Q: How does the starting design, a 66-residue minibinder, sit on its target, chorismate mutase from Candidatus Roizmanbacteria?

Target: MNQLTSYREEIDNIDRRLIQLLAKRFQIVKKVGVLKKQLGFPPLDKKRWKQVVADRLIIGNQVSLPAKFIMAIYDLIHKLALQIEKQP

Starting design: SDEELKEKIREQLKRFLEISKDDFDDDIKRRVAAEHNKLLEKVENGEGLEQVKEFLEYFELFMENY

Here is the predicted structure of the unmutated complex.
């Protein structure tokens, strides 16, 4: 097995785990949405979201991921989370 | 210059703490301050200046959308 094939297999395995973690995250977001509806809370919590992004920018910088990338990923995550929380 | 970059780091942290007075948990504010202090160390050591500039740019955009 050459080194390029080995690295590609590592990336493939990481990507499968990444997709599974994202799916799990949105399953929890769905539960949060149900609970908020039961308690009469609105779906968007701007203060909570701002704290999440600040925290993830710090974490990303500590592992040398560009801040632009972190913000872009979490913009997409935010949009899907809001769609899921608004579902009946 | 390095001194201009250090001043940008200090000013951004100062502005963050001013605008986030009641909006962020103390833990988050502490971690933001710690990260900005690490940026100052990187500039002092001449390490990763492009990453420091990129972080400042996008943390500023984050603050502006706040």

A: The binder's third helix lays Phe55, Tyr58, Phe59 and Phe62 across a largely nonpolar patch that includes target Ala54, Leu57, Ala67 and Met71. Its second helix meets target Asp55, Ile58 and Asn61, and the preceding loop rests near target Gln51. All structures and binding outcomes here are computed by a model, not measured.

Q: What does F55I/Y58L/F59Q do in the first round?

A: Predicted affinity decreases sharply. In the starting binder, Phe55 and Phe59 rest on target Leu57, while Tyr58 covers target Ala67, Lys68 and Met71. The variant cannot be placed reliably. Losing these broad rings probably leaves the patch poorly covered, though no single change can be blamed.

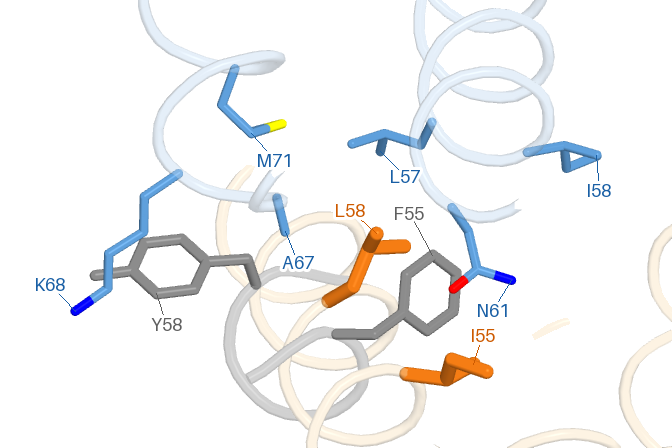
Y58L and F55I are shown near target Leu57, Asn61 and Met71, with old side chains gray, new ones orange and target residues blue. Here and below, any dashes link polar atoms that lie close in one sampled model; some don't hold up in repeat predictions, and the text doesn't count them.

Q: How does S20A/F55M fare?

A: It is far less likely to bind, by the model. Binder Ser20 has no lasting contact, whereas Phe55 lies against target Leu57 and Asn61. Without a dependable pose, an effect on the binder's first helix cannot be separated from one at the interface.

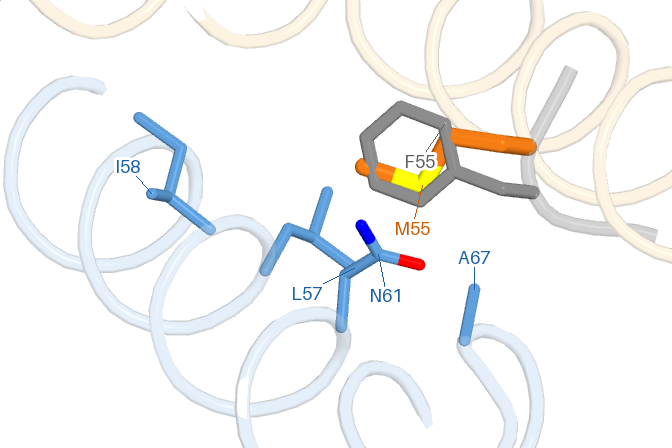
F55M is shown beside target Leu57, Ile58, Asn61 and Ala67.

Q: What about D25L/Y58F/Y66H?

A: There is a large decrease in predicted affinity, and the placement becomes uncertain. Binder Asp25 and Tyr66 originally make backbone hydrogen bonds to target Gln51 and Lys50, respectively. New side chains could disturb those loops, and Y58F removes a hydroxyl near target Lys68, but the cause is unresolved.

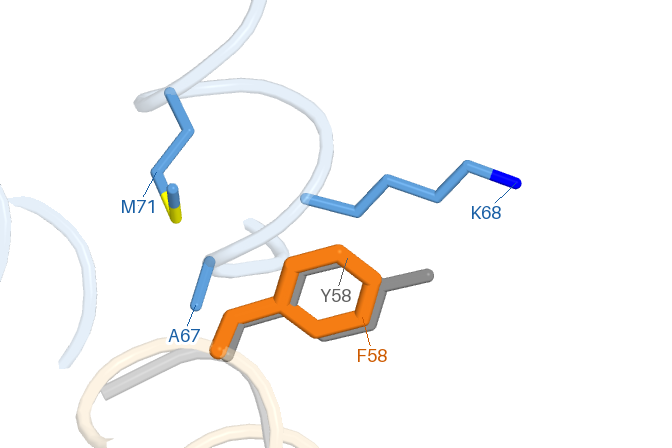
Y58F appears with target Ala67, Lys68 and Met71.

Q: And L17E/F55M/L61E?

A: By the model, binding is much less likely, so the start remains the best design so far. Binder Leu17 has no steady partner on the target, and Leu61 only grazes target Met71. No clear pose emerges. Besides losing the Phe55 ring, the binder trades leucines for charges, which may unsettle its fold.

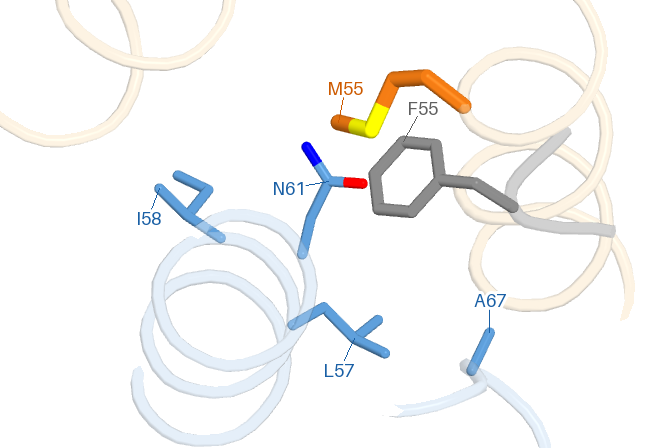
Target Leu57, Asn61 and Ala67 are drawn around F55M.

Q: What comes of F24L/Q51R/F55M?

A: Predicted affinity increases, and all three changes carry forward. Binder Leu24 keeps the ring's contacts with target Lys50, Gln51 and Ala54. Binder Arg51 leans on target Ser64, where the glutamine had hydrogen bonded to target Asn61. The flexible binder Met55 retains target Leu57 and Asn61 and also reaches Ala67.

Packing shifts elsewhere too: binder Phe16 replaces Val32 against target Ile58, and binder Phe59 and Phe62 gain target Ala54 and Trp49, respectively. Since F55M also appears in two losing rounds, its value seems to depend on the accompanying changes.

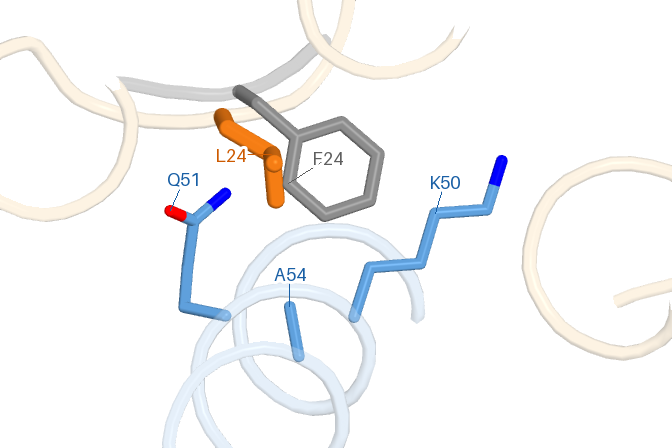
F24L is shown against target Lys50, Gln51 and Ala54.

Q: On that design, what does D25A/Y58R/F59N do?

A: Predicted affinity decreases steeply, and the complex is no longer well defined. Binder Asp25 had rested on target Gln51, while the rings had covered target Ala54, Leu57, Ala67 and Met71. Arginine and asparagine probably suit that greasy surface poorly, and target Lys68 may repel the arginine.

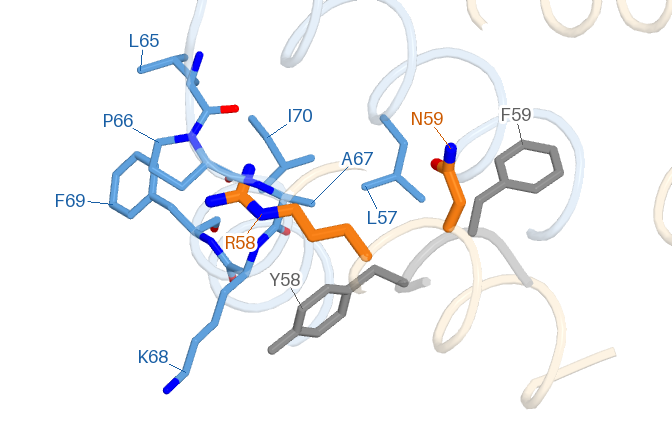
Y58R and F59N are overlaid on the earlier pose, near target Leu57, Ala67 and Lys68.

Q: How does D23N/K38R turn out?

A: This design is more likely to bind, by the model, and becomes the best design so far. Binder Asn23 trades the aspartate's salt bridge with target Lys50 for a hydrogen bond and keeps its backbone bond to target Gln51. Binder Arg38 brushes target Asn61 as well as Gln62, and binder Met63 gains target Ala54. A neutral partner apparently suffices for target Lys50, though neither change is tested alone.

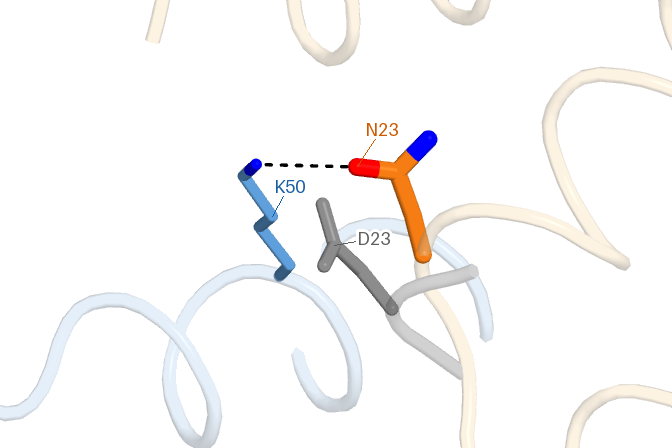
D23N is shown next to target Lys50.

Q: What happens with L24V/R38E/R51N?

A: A large decrease in predicted affinity follows, with no trustworthy pose. Valine may be too short to cover target Lys50, Gln51 and Ala54 as leucine does. Asparagine may likewise miss the backbone of target Ser64, to which binder Arg51 now hydrogen bonds. R38E also reverses a charge at the rim.

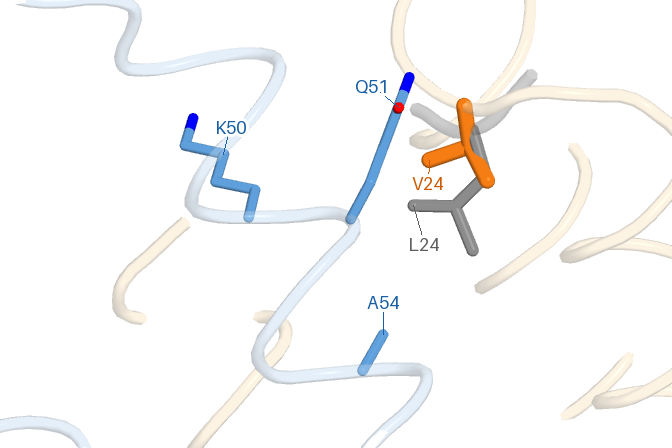
L24V appears beside target Lys50, Gln51 and Ala54.

Q: And with F62R/M63A/Y66A?

A: The model finds binding far less likely. Binder Phe62 had nestled among target Trp49, Lys50, Val53 and Met71, with binder Met63 on target Lys50 and Ala54, and binder Tyr66 reaching target Lys46, Trp49, Lys50 and His78. The new contacts are uncertain, but a charge and two short side chains probably strip away much of this packing.

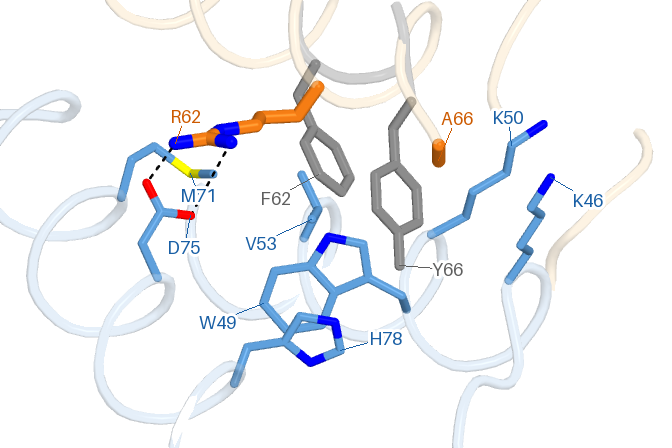
F62R and Y66A are shown among target Lys46, Trp49, Lys50, Val53 and Met71.

Q: Where does F16I/L39I/F59N lead?

A: Predicted affinity decreases greatly, and the binder finds no convincing position. Its Phe16 had touched target Ile58, and its Leu39 had skimmed target Asn61. Its Phe59 had covered target Ala54 and Leu57, where a small amide seems a poor substitute. The isoleucines, branched close to the backbone, may also strain their helices.

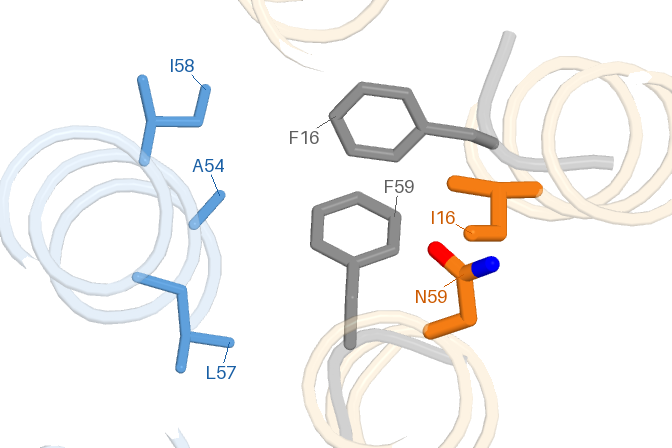
F59N and F16I are laid onto the earlier pose beside target Ala54, Leu57 and Ile58.

Q: What is the result of R38H/E54V/Y58V?

A: It is much less likely to bind, by the model. Binder Val54 loses the glutamate's hydrogen bond to the backbone of target Ala67, which a hydrocarbon side chain cannot make. Binder Val58 keeps target Ala67 and Met71 but exchanges Lys68 for Leu57, which binder Met55 no longer touches. Binder His38 has no lasting contact. The lost bond and smaller covering surface plausibly both matter.

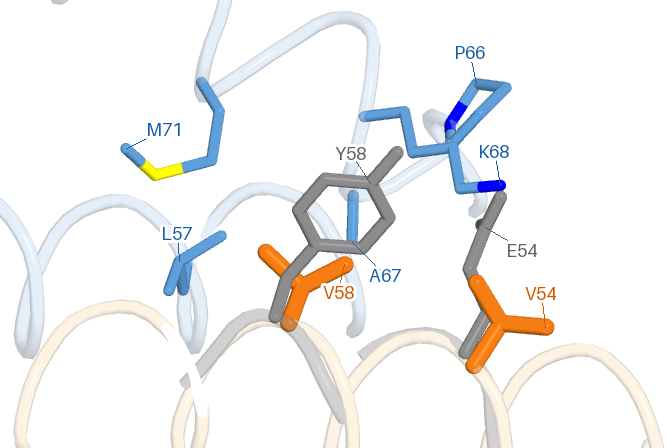
Y58V and E54V are drawn with target Leu57, Ala67, Lys68 and Met71.

Q: How about V32Y/R51Y/Y58V?

A: Predicted affinity decreases sharply, leaving no reliable pose. Tyrosine may crowd the spot where binder Val32 again meets target Ile58. The binder also gives up the arginine that bonds to target Ser64 and the ring over target Ala67, Lys68 and Met71.

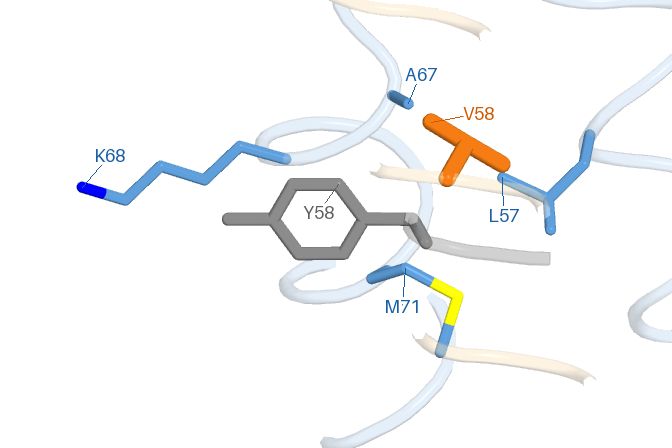
Y58V is superimposed on the earlier pose near target Leu57, Ala67, Lys68 and Met71.

Q: What does R38M/E54D/F59Y give?

A: Binding becomes far less likely, by the model, and the new contacts cannot be read. Binder Asp54 keeps its charge but may fall short of the target Ala67 backbone. Binder Tyr59 would bring a hydroxyl toward nonpolar target Ala54 and Leu57, while R38M removes a peripheral charge. Even similar side chains may not be interchangeable here.

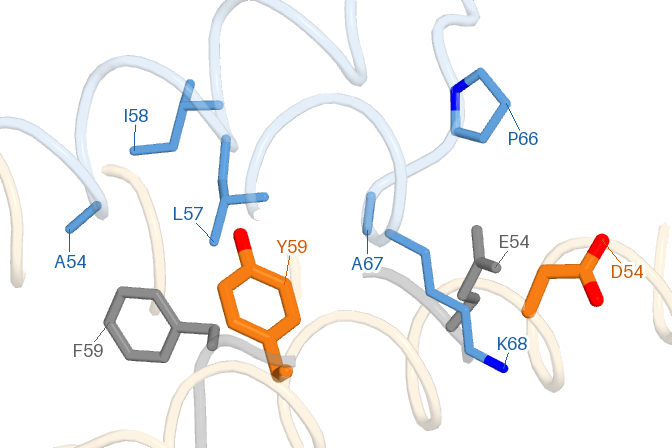
E54D and F59Y appear with target Ala54, Leu57, Ala67 and Lys68.

Q: And I28M/H36K?

A: Predicted affinity is essentially unchanged, so the pair is not kept. Binder Met28 lies on target Ala54 and Asp55, where isoleucine met Gln51 and Asp55. Binder position 36 stays off the interface. Binder Arg31 and Arg51 add packing on target Asp55 and Asn61, respectively, with no evident benefit.

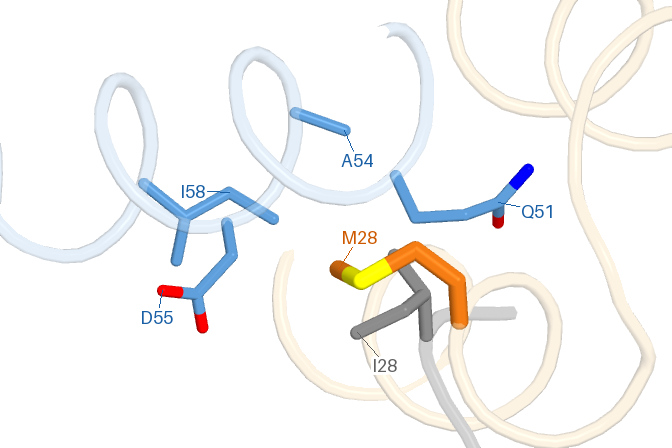
I28M is shown near target Gln51, Ala54, Asp55 and Ile58.

Q: How does the round with L24P/F62L go?

A: The variant is much less likely to bind, by the model, and has no settled placement. Proline may distort the binder loop that meets target Lys50, Gln51 and Ala54. Leucine probably fills the space by target Trp49, Val53 and Met71 less fully than binder Phe62.

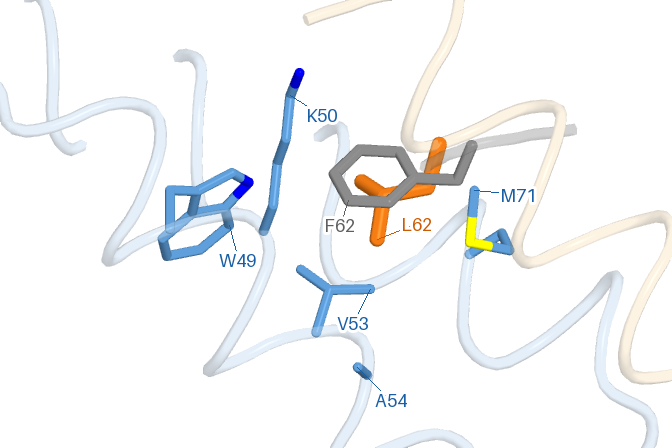
F62L is drawn among target Trp49, Lys50, Val53 and Met71.

Q: What follows from L24E/L39P/Y66D?

A: Predicted affinity decreases heavily, again without a credible pose. Acids replace binder Leu24 and Tyr66, which had provided packing around target Lys50, so nearby lysines apparently do not guarantee a benefit from negative charge. Proline could also break the binder's second helix.

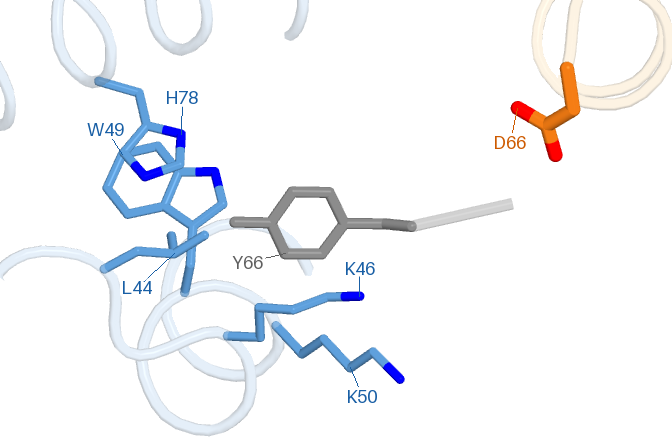
Y66D is placed on the earlier pose beside target Lys46, Trp49, Lys50 and His78.

Q: What does F16Y/I28M/R31K do?

A: Predicted affinity increases, and these changes are kept. Binder Met28 spans target Gln51, Ala54 and Asp55, adding Ala54 to the isoleucine's contacts. Binder Lys31 preserves the salt bridge with target Asp55, while binder Tyr16 touches target Ile58 more lightly than phenylalanine did. Since I28M with H36K makes little difference, the methionine cannot take sole credit, and the contacts do not fully explain the gain.

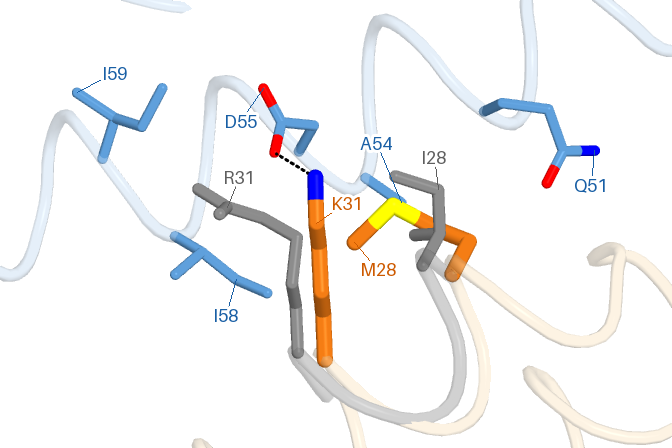
I28M and R31K are shown with target Gln51, Ala54, Asp55 and Ile58.

Q: Which design is best overall?

A: The one carrying F16Y/D23N/F24L/I28M/R31K/K38R/Q51R/F55M. Its predicted affinity is far above the start's, and its interface is modelled with confidence.

Final design: SDEELKEKIREQLKRYLEISKDNLDDDMKRKVAAEHNRLLEKVENGEGLERVKEMLEYFELFMENY

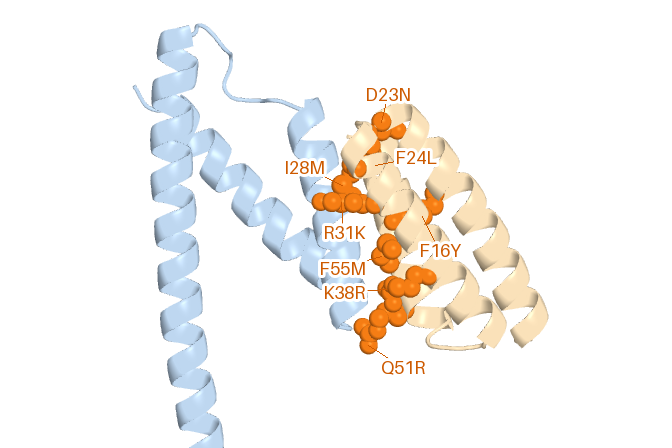
The whole final complex shows the target in pale blue and the binder in pale orange, with side chains that differ from the start as orange spheres.

Q: What does this target want from a binder?

A: The predictions favor a broad hydrophobic face, with binder Tyr58, Phe59, Phe62 and Tyr66, supported by Met55 and Met63, covering target Trp49, Val53, Ala54, Leu57, Ala67 and Met71. Alongside, they favor nonpolar binder Leu24 and Met28 against target Gln51 and Ala54.

Around that core, they favor polar side chains with enough reach: binder Asn23 for target Lys50, a positive charge at binder position 31 for target Asp55, binder Glu35 for target Gln62, and binder Arg51 and Glu54 for the target backbone at Ser64 and Ala67.

They disfavor designs that put smaller or charged residues at binder positions 58, 59, 62 and 66, shorten binder Glu54 or introduce prolines near the interface. Every round combines changes, so these preferences for individual positions remain inferences.